# Side-chain changes in a minibinder against NusB

The target is the transcription antitermination protein NusB from Alphaproteobacteria.

Target sequence: MTTPTPRKPITKANSAPRTTARLAAVQALYEMEVAGKTGHEVVPRFVARGFAGALDQEDATPADPHFFEQLVLGVADEMPALDRLLSDSLTPEGHLARLEVVLRAIMRLGAYELVAMTDVPARVVITEYVQLAEAFFSNREPALVNGVLDRLARDVRAGEMASAATPPLDTATNGEPGT

Starting binder sequence: MSMREAHRRLDKAAKRATELINTGKATKEEREALIKEAKKIVEILRAAGSRPQMFLDYNQELIDKLEALN

Predicted structure:
Amino acid sequence: MTTPTPRKPITKANSAPRTTARLAAVQALYEMEVAGKTGHEVVPRFVARGFAGALDQEDATPADPHFFEQLVLGVADEMPALDRLLSDSLTPEGHLARLEVVLRAIMRLGAYELVAMTDVPARVVITEYVQLAEAFFSNREPALVNGVLDRLARDVRAGEMASAATPPLDTATNGEPGT
Amino acid sequence: MSMREAHRRLDKAAKRATELINTGKATKEEREALIKEAKKIVEILRAAGSRPQMFLDYNQELIDKLEALN
């Protein structure tokens, strides 16, 4: 009898094709850094194998291959800019390069989605990457991811973040008098 | 050892393992010490459920490649 996976993975109910792609992208970025490979070297390996190893469960939702590719190559292409944004959101002692490889990968992916892929609400993006961090860390690290990405979102998605918390008093809708 | 420290140490070992695999230039002592360190941490993380299996599988592949060096 094999040992069951000790930590609850992202559940089947939460394993939309994009959620699965995000976990696979974290793995791809991890391999890129550990092996010193480019995104173009790593992405074909994941696509060719159909992402079967991206989750711990055989019946997990297949990853969205286009979304996966967008994430990995997008982070690889924009890494200096993403790292600058993340460093601005960390404490002075929280240098990005000193974080664990996985934690850095999670933050880079979250930052990329917030900056480049506005079709997903910012709070959904943040929640997804905090949940991914919870698969690796049970202490303060998920909260660190949340704080960093929330601060970044308030900077790069200011209008959306204000609307989600409190409807703006500008000309957002005809149904709101006195804006 | 905290789980955060375990992750950090395993990642450092994985990077070093990759360097040795690519160059083929390691003393037997260095290679054996690195394998011992990496195996220990893989088991710590596995037992704690603090790293998904596909990541542990990748770390194990690096260990296996290190063991195969002559």
């Amino acid at each position: 009898m094999t040992t069951p996976t000790p930590r609850k993975p992202i559940t089947k109910a939460n394993s939309a094709p994009r959620t699965t792609a995000r976990l696979a992208a974290v793995q791809a970025l991890y391999e890129m850094e550990v092996a010193g490979k480019t995104g173009h070297e790593v992405v074909p390996r994941f696509v060719a194998r159909g992402f079967a190893g991206a989750l711990d469960q055989e019946d997990a939702t297949p990853a969205d291959p286009h979304f996966f590719e967008q994430l990995v190559l997008g982070v690889a292409d924009e890494m200096p800019a993403l790292d600058r944004l993340l460093s601005d959101s960390l404490t002075p002692e929280g240098h990005l390069a000193r974080l664990e490889v996985v934690l850095r990968a999670i933050m880079r992916l979250g930052a990329y989605e917030l900056v480049a892929m506005t079709d997903v609400p910012a709070r959904v993006v943040i929640t997804e990457y905090v949940q991914l961090a919870e698969a690796f860390f049970s202490n303060r690290e998920p909260a660190l991811v949340n704080g960093v990405l929330d601060r970044l979102a308030r900077d790069v998605r200011a209008g959306e973040m204000a609307s989600a918390a409190t409807p703006p008093l500008d000309t957002a809708t005809n149904g709101e008098p006195g804006t | 050892m905290s789980m955060r420290e375990a992750h950090r140490r395993l990642d450092k070992a994985a990077k070093r393992a990759t360097e040795l695999i690519n160059t083929g230039k390691a003393t037997k002592e260095e290679r054996e010490a690195l394998i011992k360190e990496a195996k220990k941490i893989v088991e710590i993380l596995r037992a704690a459920g603090s790293r998904p299996q596909m990541f542990l599988d990748y770390n194990q592949e690096l260990i296996d490649k290190l063991e195969a060096l002559n």

Every structure and every change in binding described here is a computed prediction, not a measurement.

## Asp11 to His

Asp11, in the binder's first helix, lies against target Tyr30 and Val101, hydrogen bonding to the tyrosine and to the valine's backbone. With His in its place, predicted binding is much weaker, and the starting design remains the reference. The variant has no reliable modelled placement. A small carboxylate probably accepts these hydrogen bonds in a way the larger ring cannot.

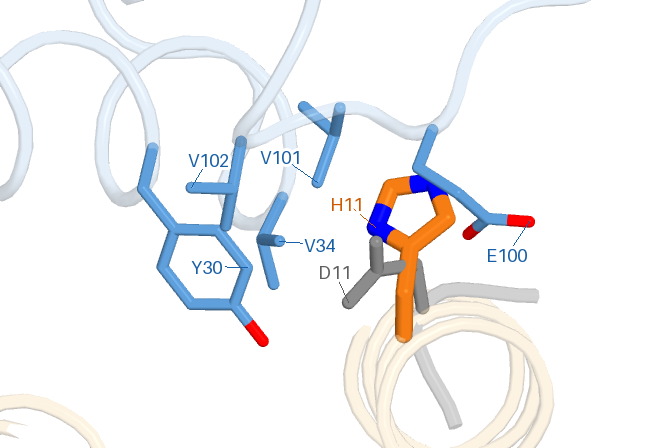
Asp11 to His near Tyr30 and Val101, with the old side chain gray, the new one orange and target residues blue. Throughout, dashed lines are the polar contacts of just the one model drawn; the text counts only contacts that most of the models share.

## Arg4 to Trp

Earlier in the same helix, Arg4 forms salt bridges with target Glu100 and Glu141. The mutation to Trp is computed to be strongly unfavorable and is dropped. The indole rests on target Phe137 and Glu141, but both bridges disappear. Binder Arg8 also leaves Glu100, although binder Arg51 pairs with it instead. A bulky, largely nonpolar ring seems poorly suited to this acidic patch.

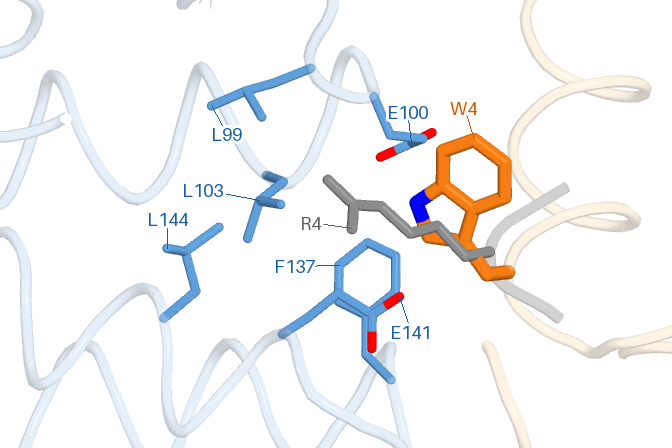
Arg4 to Trp beside target Glu100, Phe137 and Glu141.

## Arg8 to Met and Ala14 to Leu

In the first helix, Arg8 forms a salt bridge with target Glu100, and Ala14 touches target Val34. With Met and Leu at these positions, predicted binding is stronger, and this variant becomes the reference. Met8 lies against Glu100 without a charge pair, Leu14 keeps the Val34 contact, and binder Leu62 now reaches target Ala35. Added nonpolar contact may explain the gain, though this variant alone cannot divide the credit.

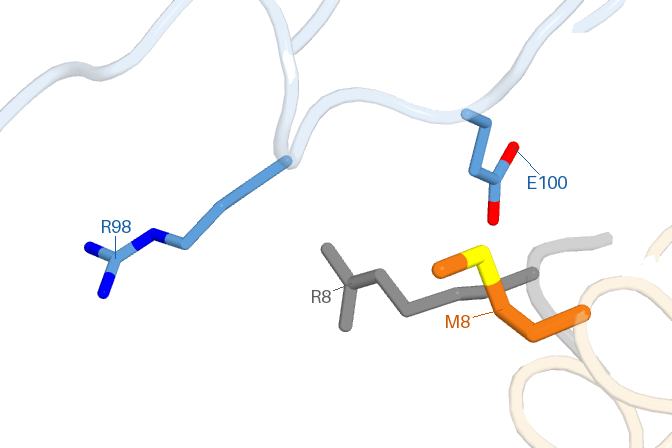
Arg8 to Met near target Arg98 and Glu100.

## Arg51 to Val

Arg51, in the loop before the binder's third helix, hydrogen bonds to target Tyr30. Val here makes predicted binding much weaker, so the reference stands. No dependable bound arrangement emerges, which leaves the part played by that hydrogen bond uncertain.

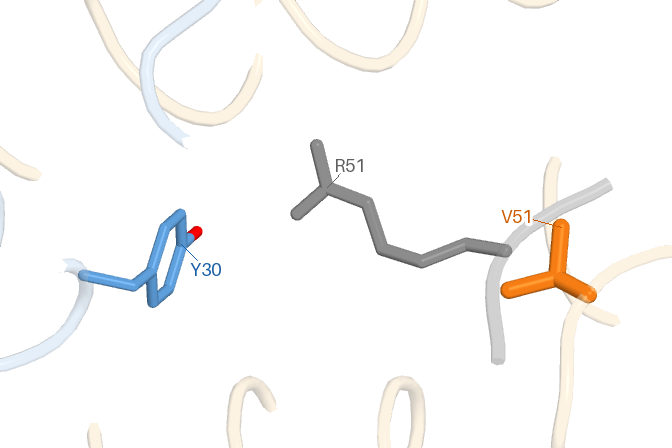
Arg51 to Val near target Tyr30, with the variant laid onto the reference pose.

## Leu14 to Lys and Thr18 to Trp

Binder Leu14 and Thr18, a helical turn apart, touch target Val34 and Ala35 respectively. Replacing them with Lys and Trp is computed to be highly unfavorable, and neither is kept. The binder can no longer be placed with confidence. A charge beside these small nonpolar residues could be costly, as could a large ring, but the two effects are not separated.

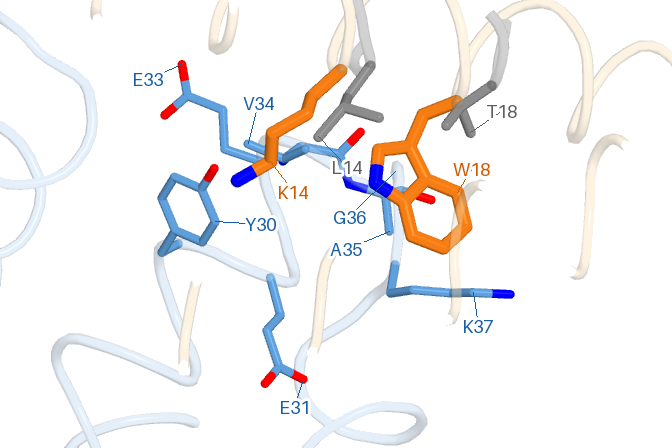
Leu14 to Lys and Thr18 to Trp, overlaid on the reference pose near target Val34 and Ala35.

## Leu14 to Ala and Tyr58 to Phe

Leu14 contacts target Val34, while Tyr58, in the binder's third helix, contacts target Tyr30, Glu31 and Arg45. With Ala and Phe substituted, predicted binding is about the same, and the reference is retained. Ala14 only grazes the target, while Phe58 keeps Tyr30 and Glu31 and exchanges Arg45 for Val34. Either the leucine's bulk and the tyrosine's hydroxyl matter little, or the mutations offset each other.

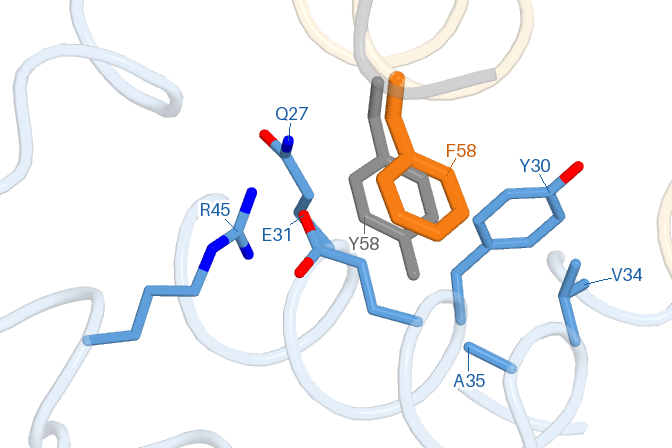
Tyr58 to Phe among target Tyr30, Glu31, Val34 and Arg45.

## Ser50 to Thr

Ser50, in the binder's loop, has no consistent contact with the target. Predicted binding is much weaker with Thr, so Ser stays. Thr50 merely brushes target Phe136, and the contacts do not explain the loss. One possibility is that a branched side chain disturbs the loop's shape.

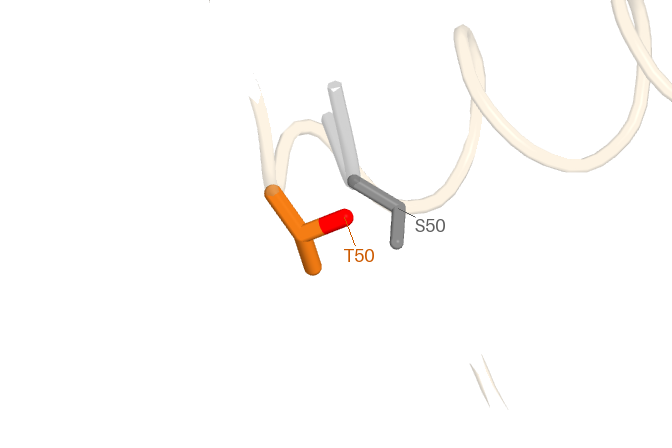
Ser50 to Thr, with no target residue close enough to be drawn.

## Pro52 to Phe and Met54 to Ile

Binder Pro52, in the loop, rests on target Phe136, and Met54, in the third helix, meets target Gln27, Ala54 and Leu55. The change to Phe and Ile is computed to be very unfavorable and is not carried forward. The complex has no well-defined arrangement. Losing either proline's backbone constraint or methionine's flexible reach might be responsible.

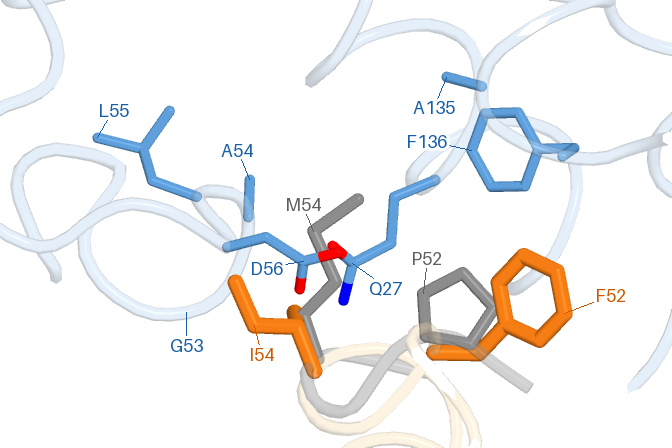
Pro52 to Phe and Met54 to Ile, superposed on the reference pose near target Gln27, Ala54 and Phe136.

## Met8 to Arg

Binder Met8 lies against target Glu100, and this mutation restores the starting Arg while leaving Leu14 in place. Predicted binding becomes much weaker, and Met8 is kept. Arg8 makes only glancing contact with Glu100, without its original salt bridge. This isolates a contribution from Met8 when Leu14 is present, and suggests that steady packing is worth more here than a complementary charge.

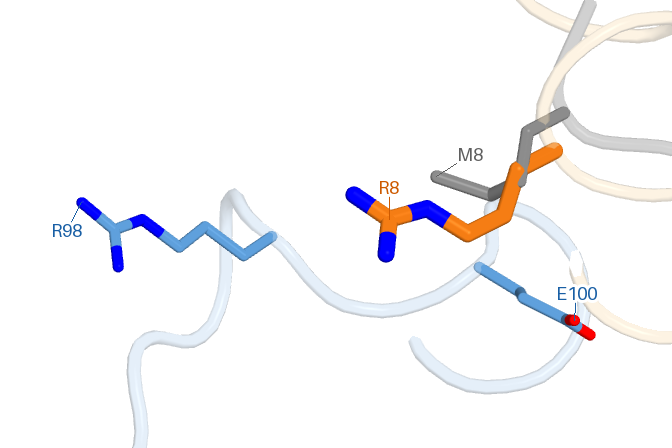
Met8 to Arg beside target Arg98 and Glu100.

## Thr18 to Val

Binder Thr18 sits against target Ala35. Val, which has a methyl in place of the hydroxyl, is computed to be favorable and enters the reference. The contact partner is unchanged. Because the two side chains have nearly the same shape, the likely advantage is a better nonpolar match to the alanine.

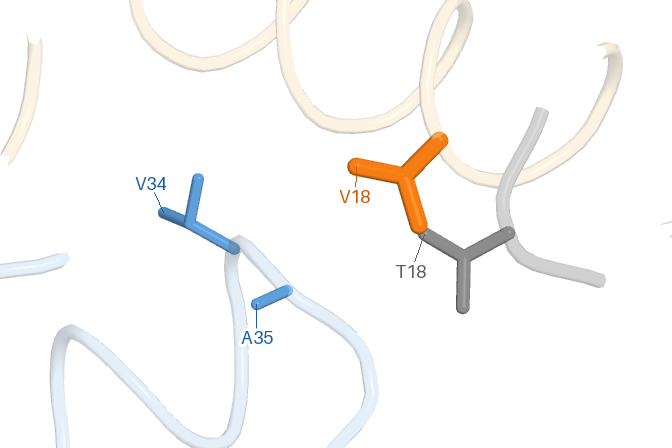
Thr18 to Val next to target Val34 and Ala35.

## Arg4 to Asn

In the current reference, binder Arg4 only skims target Glu100 and Glu141. Asn leaves predicted binding essentially unchanged, and Arg is retained. Asn4 touches target Phe137 and hydrogen bonds to Glu141. A small polar residue apparently serves as well as a loosely engaged arginine, in contrast to the bulky Trp tried in the starting design.

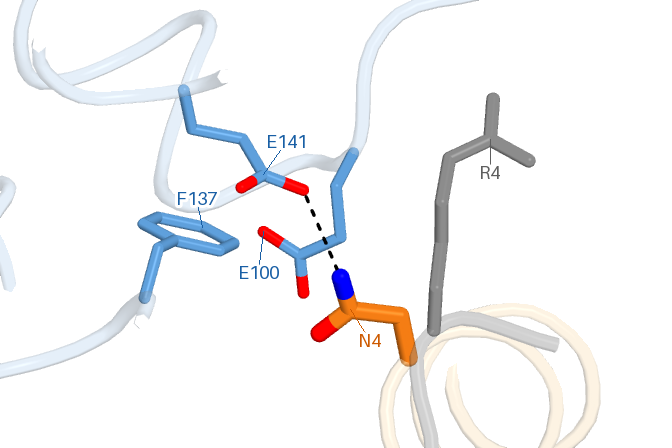
Arg4 to Asn near target Glu100, Phe137 and Glu141.

## Arg51 to Trp

Binder Arg51 now forms a salt bridge with target Glu100 and leans on target Phe136. With Trp, predicted binding is weaker, and the reference holds. The ring contacts target Val102, Phe136 and Phe137, and the residue hydrogen bonds to the Phe136 backbone. Binder Arg4 takes over the bridge, while binder Tyr58 loses target Arg45. Accommodating so large a ring may cost more than its new contacts return.

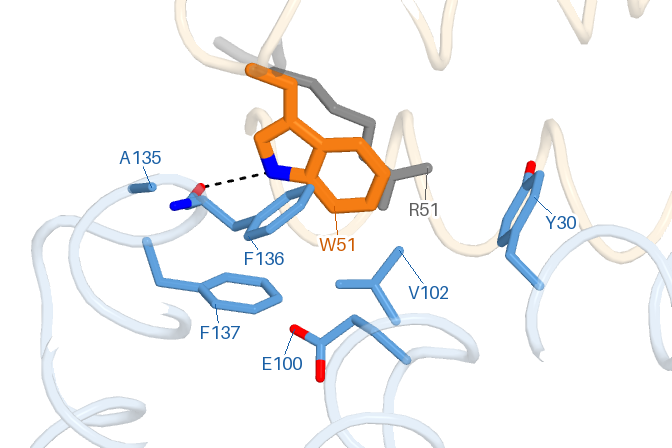
Arg51 to Trp among target Glu100, Val102, Phe136 and Phe137.

## Ser50 to Ile and Met54 to Gln

Binder Ser50 scarcely reaches target Phe136, whereas Met54 nestles against target Leu23, Gln27, Gly53 and Ala54. Ile and Gln together give much weaker predicted binding, and both are discarded. No trustworthy placement results. Ile shares the branching of the Thr tried at position 50, and Gln brings an amide to a mostly nonpolar site, so either could be at fault.

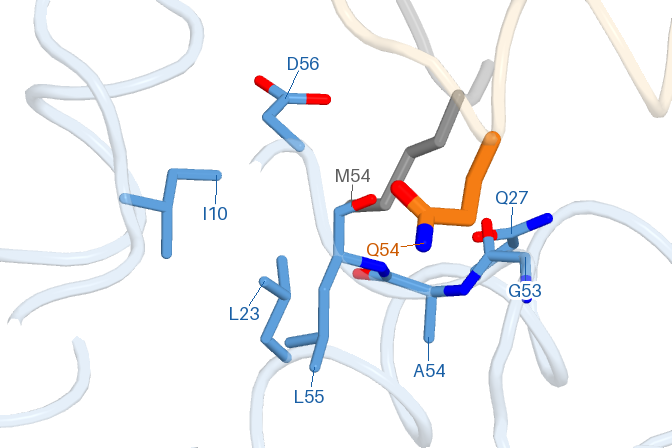
Met54 to Gln, with the variant laid onto the reference pose near target Leu23, Gln27, Gly53 and Ala54.

## Arg51 to Val in the presence of Val18

Val again replaces binder Arg51, which in this reference pairs with target Glu100 and touches target Phe136. The mutation is computed to be favorable, and the variant becomes the reference. Val51 keeps the Phe136 contact and the binder shifts. Its His7 gains target Glu100 and Phe137, and its Asp11 gains the hydrogen bond to the target's Val101 backbone. Meanwhile, binder Phe55 leaves target Val26 and Gln27, and binder Tyr58 leaves target Tyr30.

The same mutation is strongly unfavorable in the earlier prediction, where the only sequence difference is Thr18. Perhaps Val18 helps the binder settle into a position that no longer needs the arginine.

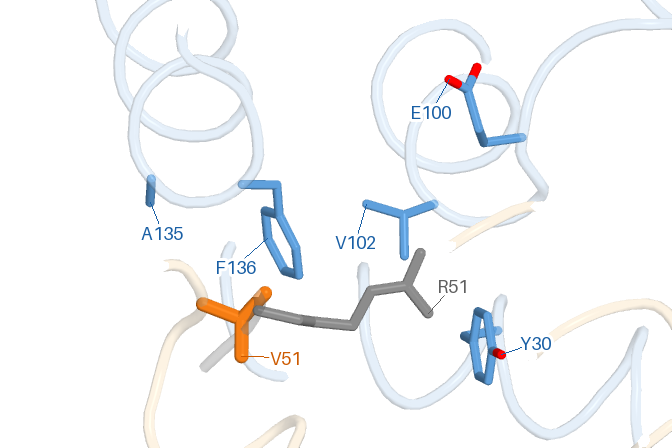
Arg51 to Val near target Tyr30, Glu100 and Phe136.

## Asp11 to Leu

Binder Asp11 hydrogen bonds to target Tyr30 and the Val101 backbone. Predicted binding is much weaker with the similarly shaped Leu, so Asp remains. Leu11 touches both residues and adds target Glu33 and Val34, but forms neither hydrogen bond. Binder Met54 also loses target Gln27 and Phe46. Together with the His variant, this suggests that the site needs precisely placed hydrogen bond acceptors.

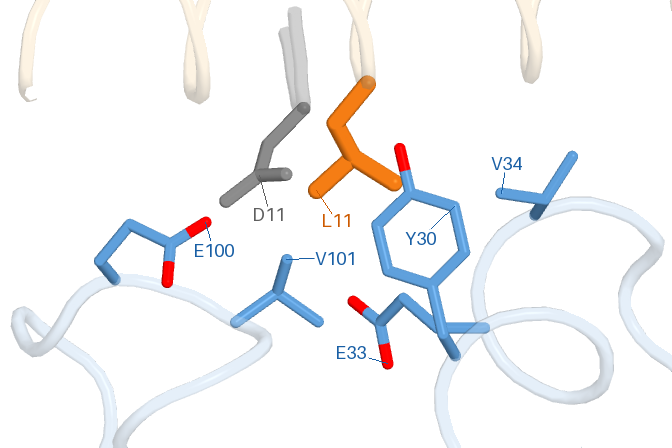
Asp11 to Leu among target Tyr30, Glu33, Val34 and Val101.

## Pro52 to Val

Binder Pro52 now fits against target Leu23, Ala135 and Phe136. Changing it to Val is computed to be strongly unfavorable, and the reference is unchanged. The variant finds no convincing bound position. Since Val is also small and nonpolar, proline's ring and its hold on the loop backbone probably matter, which could also account for the variant containing Phe52.

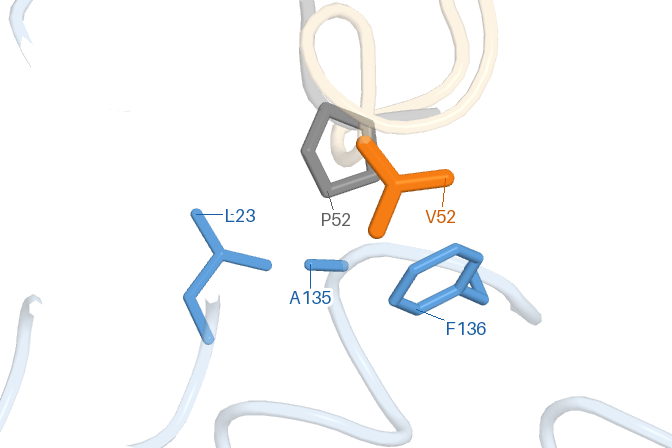
Pro52 to Val, overlaid on the reference pose near target Leu23, Ala135 and Phe136.

## The resulting design and what NusB favors

The best design carries Arg8 to Met, Ala14 to Leu, Thr18 to Val and Arg51 to Val. Its predicted binding is much stronger than that of the start, and its interface is modelled with confidence.

Final binder sequence: MSMREAHMRLDKALKRAVELINTGKATKEEREALIKEAKKIVEILRAAGSVPQMFLDYNQELIDKLEALN

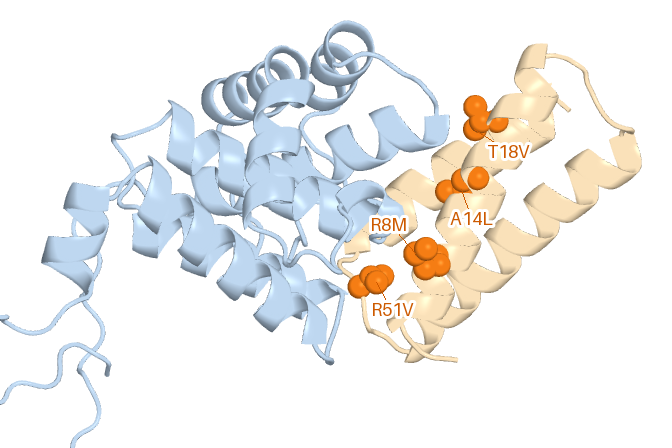
The whole final complex, with the target pale blue, the binder pale orange and side chains that differ from the start as orange spheres.

Along the binder's first helix, the predictions favor a polar anchor flanked by nonpolar side chains. Asp11 is the anchor, hydrogen bonding to target Tyr30 and the Val101 backbone. Met is preferred to Arg at position 8, against target Glu100, and Val to Thr at position 18, against target Ala35. Leu14 covers target Tyr30 and Val34, though its own benefit is unproven, and position 4 accepts either Arg or Asn.

In the binder's loop, the predictions favor Ser50 and Pro52, with a compact Val51 against target Phe136 provided Val18 is present. In the third helix, Met54 lies by target Leu23, Phe55 by target Tyr30, Val102 and Phe136, and Tyr58 by target Phe46 and Arg49. These contacts suggest a need for large nonpolar or aromatic side chains, although no variant tests them singly.

The predictions argue against His or Leu at binder position 11, Trp at 4 or 51, branching at 50 and replacement of Pro52. They also disfavor Lys14 together with Trp18, and both double mutations that remove Met54.